The target is a type II toxin-antitoxin system RelE/ParE family toxin from a Planctomycetota bacterium.

Target sequence: MYKVGVAQQAEKFIRKQDKRVQRQIINKIRGLSENPRPQVCKKLQGYKELYRIPSGNYRIVYTIAEKKLLVFVVRTAHRKDIYKRLDR

Starting nanobody, numbered sequentially along the chain: EVQLQASGGGLVQAGGSLRLSCAASGRTFDSSLMAWFRQAPGKEREFVTAINTLVGIESYTDSVKGRFTISRDNAKNTVYLEMNSLKPEDTAVYYCATLKKGLDFKDLEDLDNDYWGQGTQVTVSS

Structure prediction before any mutation:
Amino acid sequence: MYKVGVAQQAEKFIRKQDKRVQRQIINKIRGLSENPRPQVCKKLQGYKELYRIPSGNYRIVYTIAEKKLLVFVVRTAHRKDIYKRLDR
Amino acid sequence: EVQLQASGGGLVQAGGSLRLSCAASGRTFDSSLMAWFRQAPGKEREFVTAINTLVGIESYTDSVKGRFTISRDNAKNTVYLEMNSLKPEDTAVYYCATLKKGLDFKDLEDLDNDYWGQGTQVTVSS
């Protein structure tokens, strides 16, 4: 089972959402602790170990540190904000 | 800077219980993940347990499952480790740790994710 870390800006985004959305996103993140590469995940090209999973109209971007058995959520955003690139 | 202070260790008979505390002082650290590690004499430091209170996830190494419980009091910035049914093989210095602020996701495989404090000795006699 993987440890789970969440970057402060991703946590702040989650806490701004209503409770239903918070639970939806949190449940998806919890699933990553047991399976960090679920079938629906997409590896983001141009990055080492960076992945994305959907949560309704939201996206969860995370990385996996295998040596530490750690999943680290780096960003959570509405799908409409996907135009804001992660490679900045 | 963040300082972590682990306390509550001591000498206990096999089958006994202890409660360890880890208090954070100084400026706020990343509160998304807190962990306990231990190091027995002549062995490498090993992971014991971790908690992320935002997502409600607790992780345990197999050897302590069902015996140890991690919890966190966010108001006090304190993490606890309840250790029950202690065995001689649990004898170690116990350390608490957290993820370092300013974590760069590009370096997580070799990340310096540790603010470590002084450890607390737990000795379990048979």

All structures and binding effects here are computed estimates, untested by experiment.

Is the A50D, L108K, E109L variant a weaker or stronger partner for the target? In the starting binder, our template, Ala50 touches target Lys3, Leu108 meets Thr63 and Phe72, and Glu109 rests against Ala65.

Prediction: Weaker, it appears. No reliable pose emerges, so contacts cannot say which mutation is responsible.

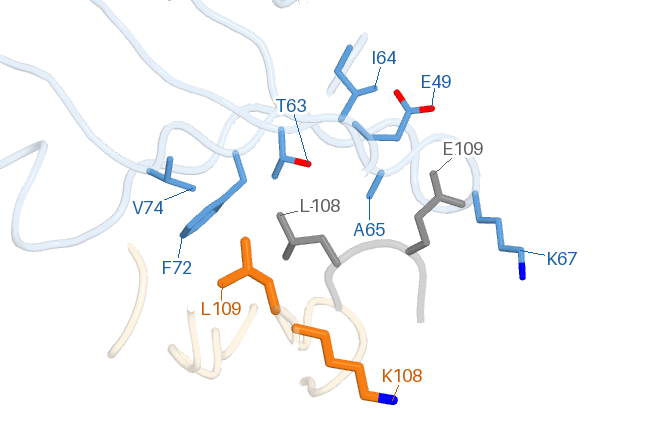
E109L and L108K on the template's pose near target Thr63, Ala65 and Phe72, with old side chains gray, new ones orange and target residues blue. The close-ups each come from a single predicted structure, whose polar contacts are dashed; only those that persist from model to model count as bonds in the text.

True or false: S32Y costs the binder some binding. Its Ser32, in CDR1, hydrogen-bonds to the backbone of target Val6.

Prediction: True, binding drops. The variant cannot be placed confidently; perhaps tyrosine is too bulky this close to the target's backbone.

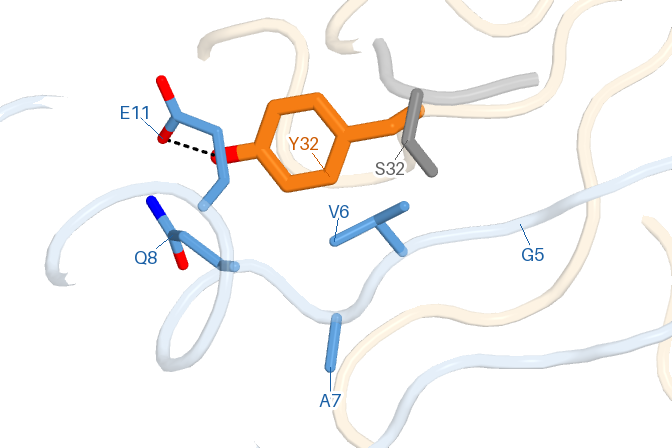
S32Y beside target Val6 and Glu11.

Do S32T, E58H and L108H make a better, worse or equivalent binder? Binder Ser32 bonds to target Val6 and Leu108 touches Thr63 and Phe72, while Glu58 has no steady partner.

Prediction: Equivalent, so the template stays. Thr32 only grazes the target, but His108 hydrogen-bonds to target Thr63 and the Lys48 backbone. Gains and losses may cancel.

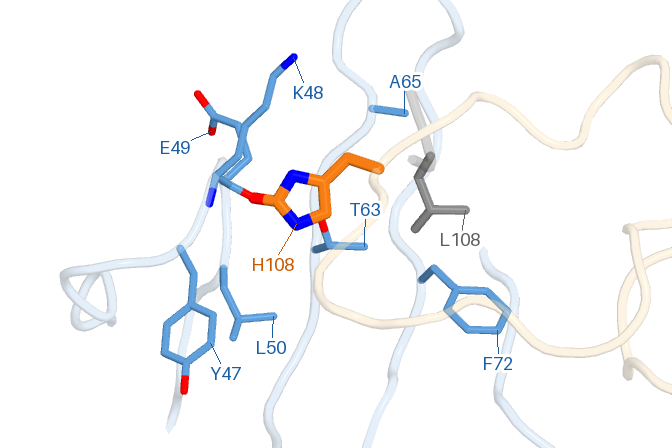
L108H near target Lys48, Glu49 and Thr63.

Do L33A and V55W give the target a stronger partner? Binder Leu33 and Val55 both touch target Val4, and Val55 also meets Ile26, Ile29 and, through its backbone, Arg30.

Prediction: No, a weaker one, with no dependable pose. Tryptophan may overfill this hydrophobic patch, or alanine may leave a gap.

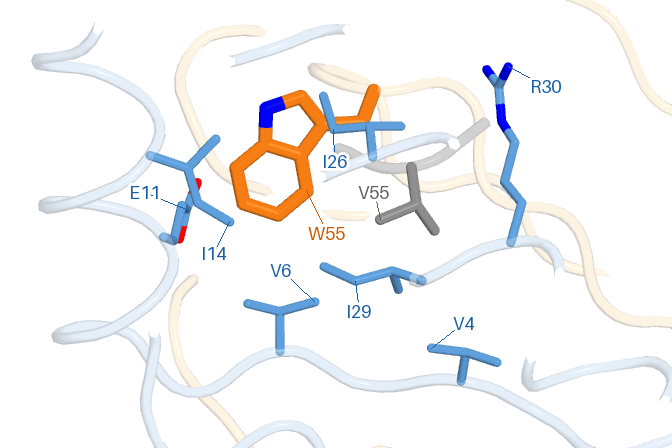
V55W among target Val4, Ile26 and Ile29.

Would the binder bind better or worse after L54F and F105G? Its Leu54, in CDR2, lies against target Val6 and Glu11; its Phe105, in CDR3, against Leu50 and Val74.

Prediction: Far better, and this becomes the template. Phe54 keeps both contacts and adds the target's helical Ile14, Arg15 and Ile26. Gly105 merely brushes Thr63, while binder Leu108 gains a backbone hydrogen bond to Lys68. The ring at 54 plausibly fills its site more completely, though neither mutation is tested alone.

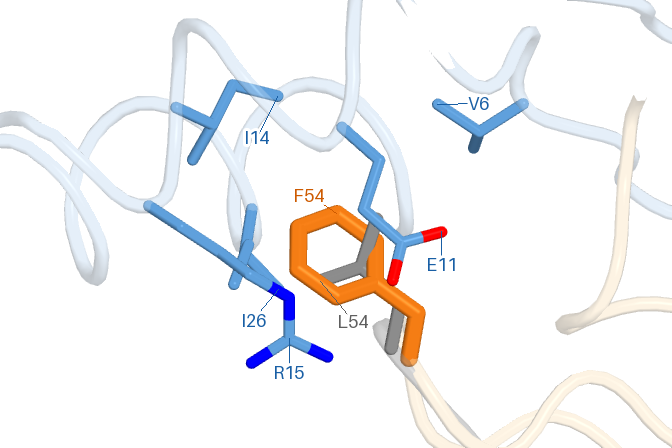
L54F among target Val6, Glu11, Ile14, Arg15 and Ile26.

Is the F29N, G56D, L108Y variant a weaker or stronger partner? Binder Phe29 has no stable contact, Gly56 bonds through its backbone to target Arg30, and Leu108 engages Ala65, Lys68, Leu70 and Phe72.

Prediction: Apparently neither. Asp56 keeps the backbone bond and Tyr108 lies on target Phe72 and Val74, possibly offsetting binder Glu109's lost bonds to the target backbone.

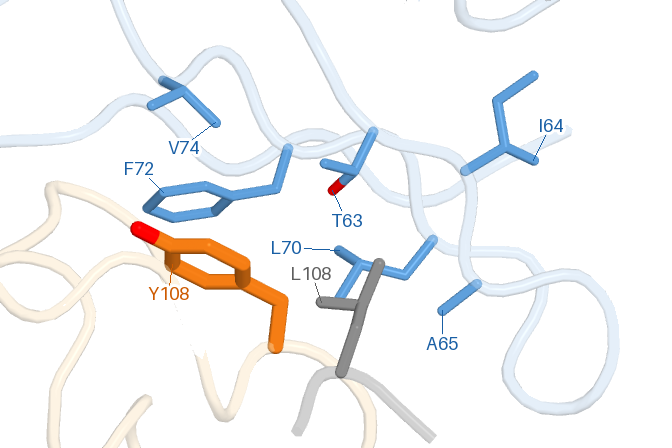
L108Y near target Leu70, Phe72 and Val74.

True or false: K101R costs some binding. The binder's Lys101 makes no consistent contact with the target.

Prediction: False; binding is retained. Arg101 keeps the charge and just reaches target Gln8, probably too lightly to matter.

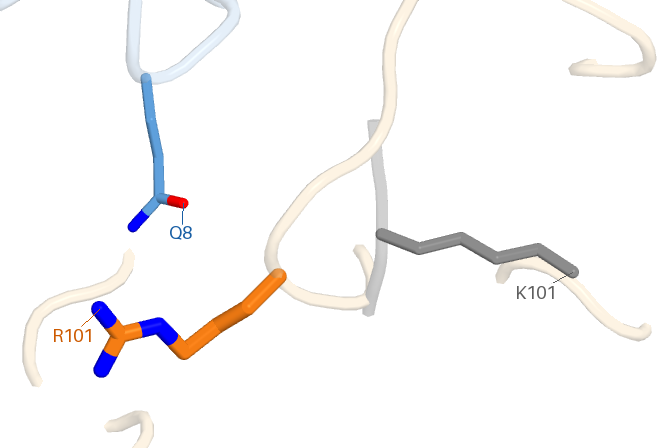
K101R near target Gln8, with the template laid onto the variant's pose.

Better, worse or equivalent: D30N, L103D and L111P together? Binder Asp30 skims target Gln8, Leu103 rests on Phe72, and Leu111 skims Lys68.

Prediction: A better binder, and the new template. Asn30 hydrogen-bonds to target Gln8, Asp103 sits loosely near Ala7, Gln8, Gln9 and Phe72, and Pro111 has no steady contact. The new bond may help, or proline may stiffen CDR3, but the effects cannot be separated.

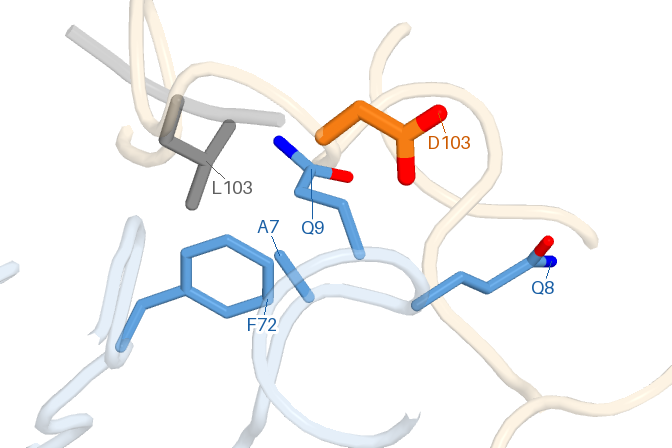
L103D near target Gln8 and Phe72, with the template laid onto the variant's pose.

Does G102F give the target a stronger partner? Binder Gly102 makes only glancing contact with target Phe72.

Prediction: No, an equivalent one. The new ring does settle against Phe72, and the contacts don't explain why that brings no gain.

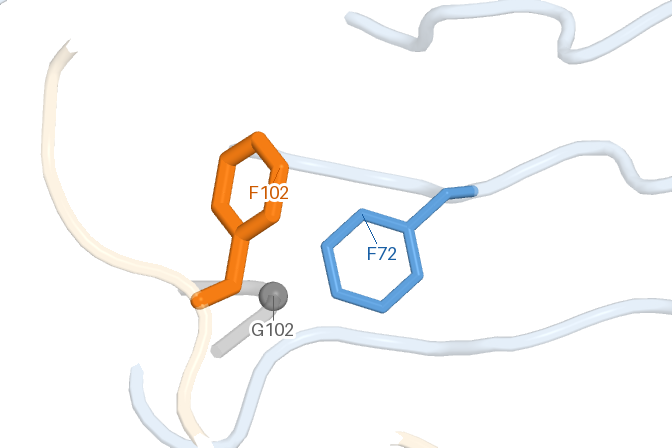
G102F beside target Phe72.

Would binding be better or worse after V55P and G56A? Binder Val55 sits among target Val4, Ile26 and Ile29 and bonds to Arg30, which Gly56 grazes in this template.

Prediction: Neither, it should be similar. Pro55 touches target Val6 and Ile26, and Ala56 supplies the backbone bond to Arg30. Binder Asn52 shifts its hydrogen bond from Val4 to Val6, suggesting that the loop adjusts.

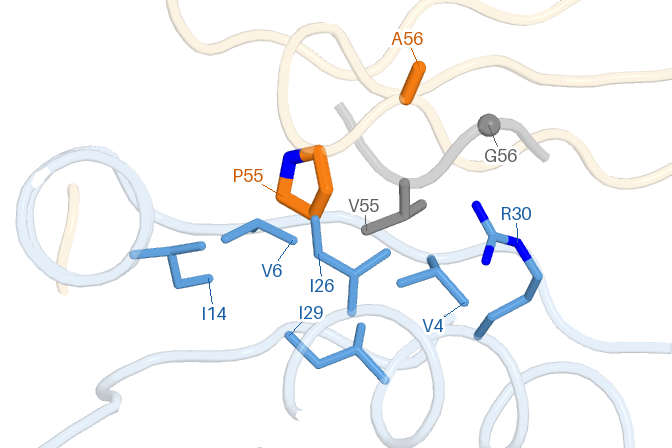
V55P and G56A near target Val6, Ile26 and Arg30.

Is the E109Y variant a weaker or stronger partner? Binder Glu109 touches target Ala65 and Lys67 and hydrogen-bonds to the backbone of Glu66 and Lys67.

Prediction: Weaker, it appears. Tyr109 leans on target Ala65 and Lys68 without those bonds. A carboxylate probably suits these backbone groups better, although the variant containing L108Y loses the same bonds at no apparent cost.

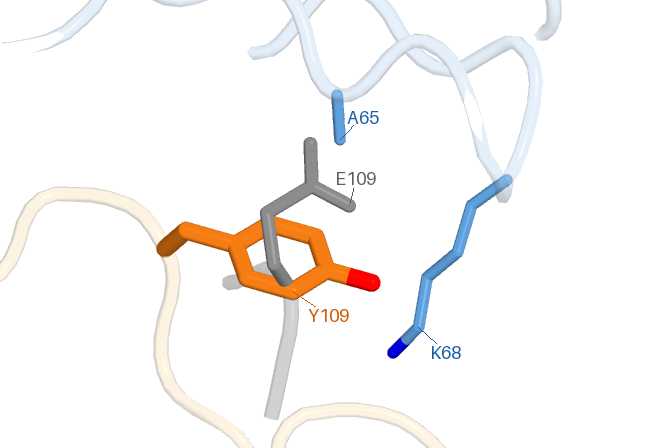
E109Y near target Ala65 and Lys68, with the template laid onto the variant's pose.

True or false: S59L costs the binder some binding. Its Ser59, in CDR2, scarcely reaches target Tyr2 and Lys3.

Prediction: False; it gains binding and becomes the template. Leu59 nestles against target Met1 and Lys3, likely burying nonpolar surface that serine is too small to cover.

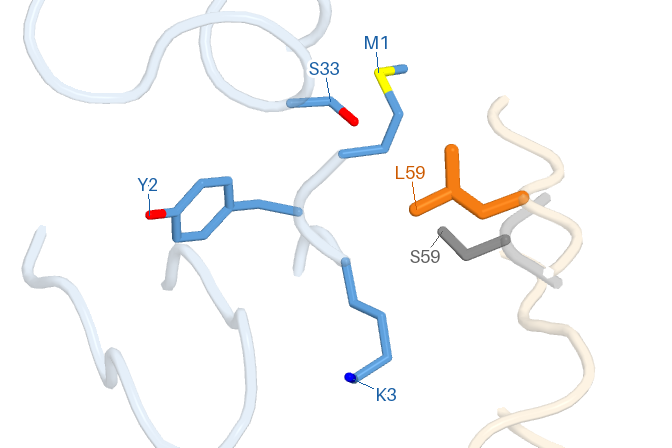
S59L beside target Met1, Tyr2 and Lys3.

Does I57N make a better, worse or equivalent binder? Binder Ile57 lies against target Val4 and Arg30.

Prediction: Equivalent. Asn57 makes only faint contacts, but binder Phe29 and Val55 gain packing against target Phe72 and Arg30 respectively, which may compensate.

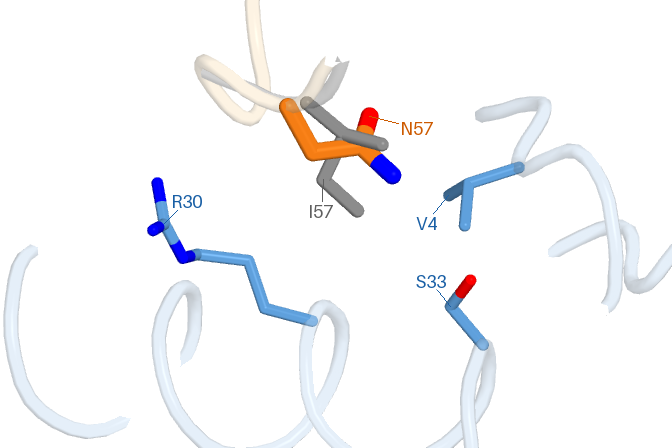
I57N near target Val4, Arg30 and Ser33.

Do L33E, N52S and V55Y give the target a stronger partner? Binder Leu33 covers the target strand from Lys3 to Gly5, Asn52 bonds to Val4's backbone, and Val55 occupies the neighboring hydrophobic patch.

Prediction: No, a far weaker one, without a trustworthy pose. A buried charge, a shortened hydrogen-bonding side chain and an oversized ring are all possible causes.

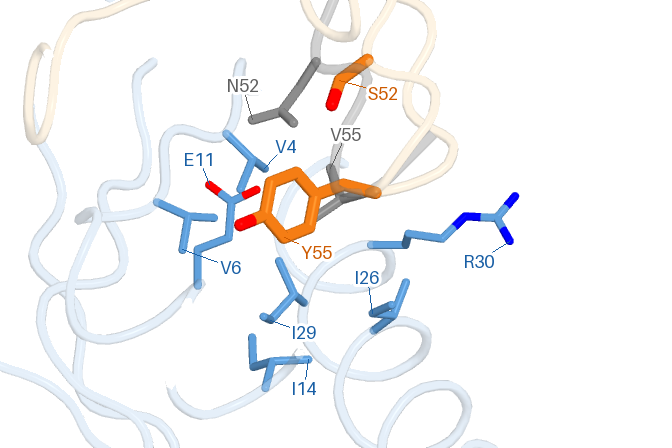
V55Y and N52S near target Val4, Ile26 and Ile29.

Would the binder bind better or worse after I57F, L59I and D107E? Its Ile57 touches target Val4 and Arg30, Leu59 touches Met1 and Lys3, and Asp107 has no regular partner.

Prediction: Worse, apparently. Phe57 moves to target Met1 and Ser33, Ile59 loses Lys3, and binder Val55 loses Ile26. The replacements at 57 and 59 remain hydrophobic, so shape may be the problem.

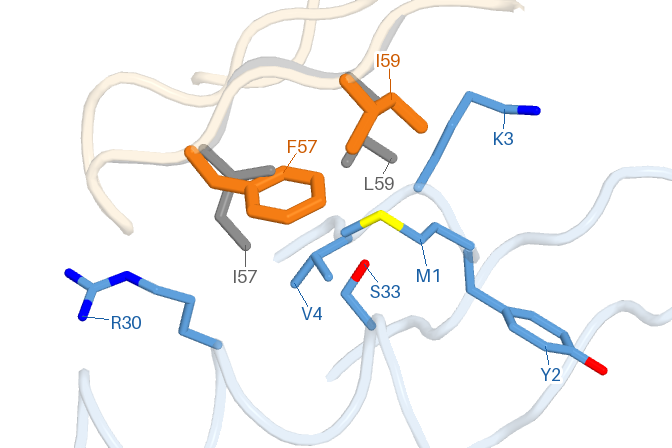
I57F and L59I near target Met1, Lys3 and Ser33.

Is the F54Y, D107E, D114A variant a weaker or stronger partner? Binder Phe54 fills the site around target Ile14 and Ile26, Asp107 lacks steady contact, and Asp114 forms a salt bridge with Lys68.

Prediction: Far weaker, it appears, and the pose is uncertain. Burying tyrosine's hydroxyl could be costly, as could removing the salt bridge.

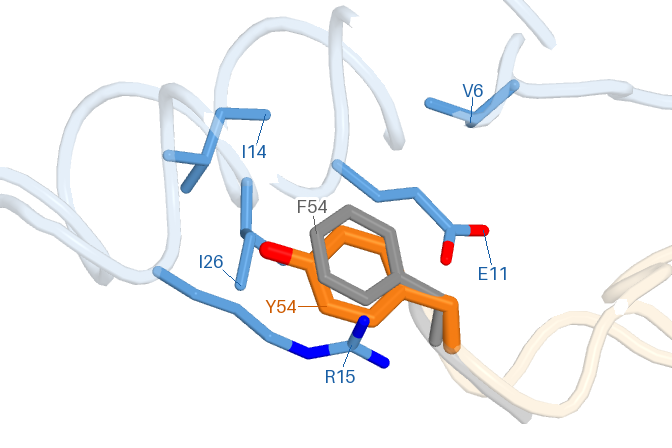
F54Y among target Val6, Ile14 and Ile26.

True or false: G56D with E109L costs some binding. Binder Gly56 bonds through its backbone to target Arg30, and Glu109 bonds to the backbone of Glu66 and Lys67.

Prediction: True, binding drops. Asp56 keeps its bond, while Leu109 gives up its neighbors for target Lys3. E109L is the likelier cause, since G56D also appears in a neutral variant and every variant replacing Glu109 fares worse.

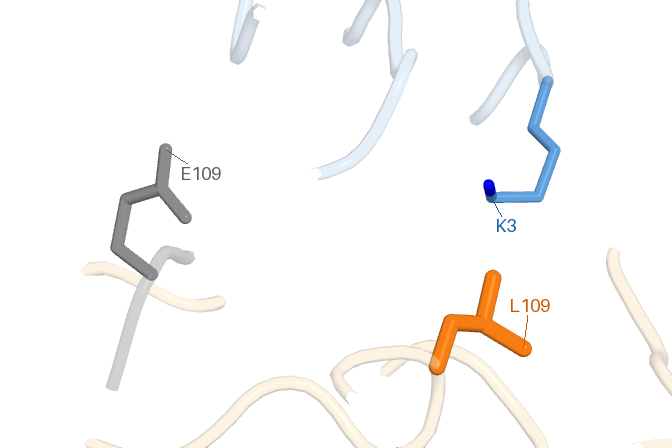
E109L near target Lys3, with the template laid onto the variant's pose.

The best design carries D30N, L54F, S59L, L103D, F105G and L111P, and is predicted to bind far better than the start.

Final sequence: EVQLQASGGGLVQAGGSLRLSCAASGRTFNSSLMAWFRQAPGKEREFVTAINTFVGIELYTDSVKGRFTISRDNAKNTVYLEMNSLKPEDTAVYYCATLKKGDDGKDLEDPDNDYWGQGTQVTVSS

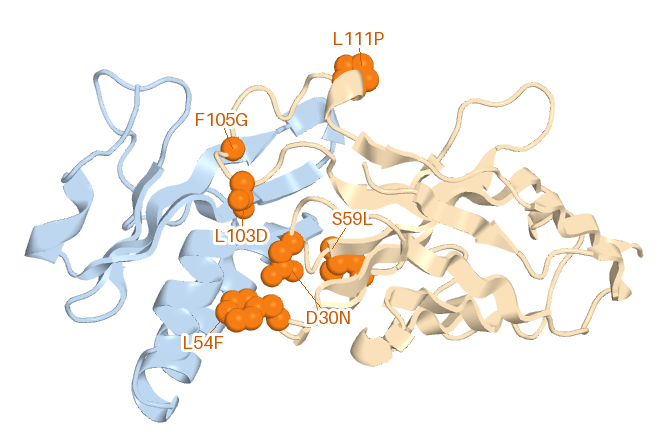
The final complex, with the target pale blue, the binder pale orange and the mutated side chains as orange spheres.

The predictions favor a closely fitted hydrophobic CDR2 against the target's first strand and nearby helices. That means binder Phe54 reaching target Ile14 and Ile26, a compact valine or proline at 55, and leucine at 59 against Met1 and Lys3, the only gain traced to a single mutation. Binder Leu33 and Asn52 line the strand, with a small polar residue preferred at 32.

In CDR3, the predictions favor keeping Glu109 by the target backbone at Glu66 and Lys67, and possibly Asp114 opposite Lys68. Binder positions 57, 101, 102 and 108 tolerate some change. Tyrosine at 32 or 109 is disfavored on its own. Large rings at 55, tyrosine at 54 and replacements of Leu33 also look worth avoiding, though that evidence comes only from combined mutations.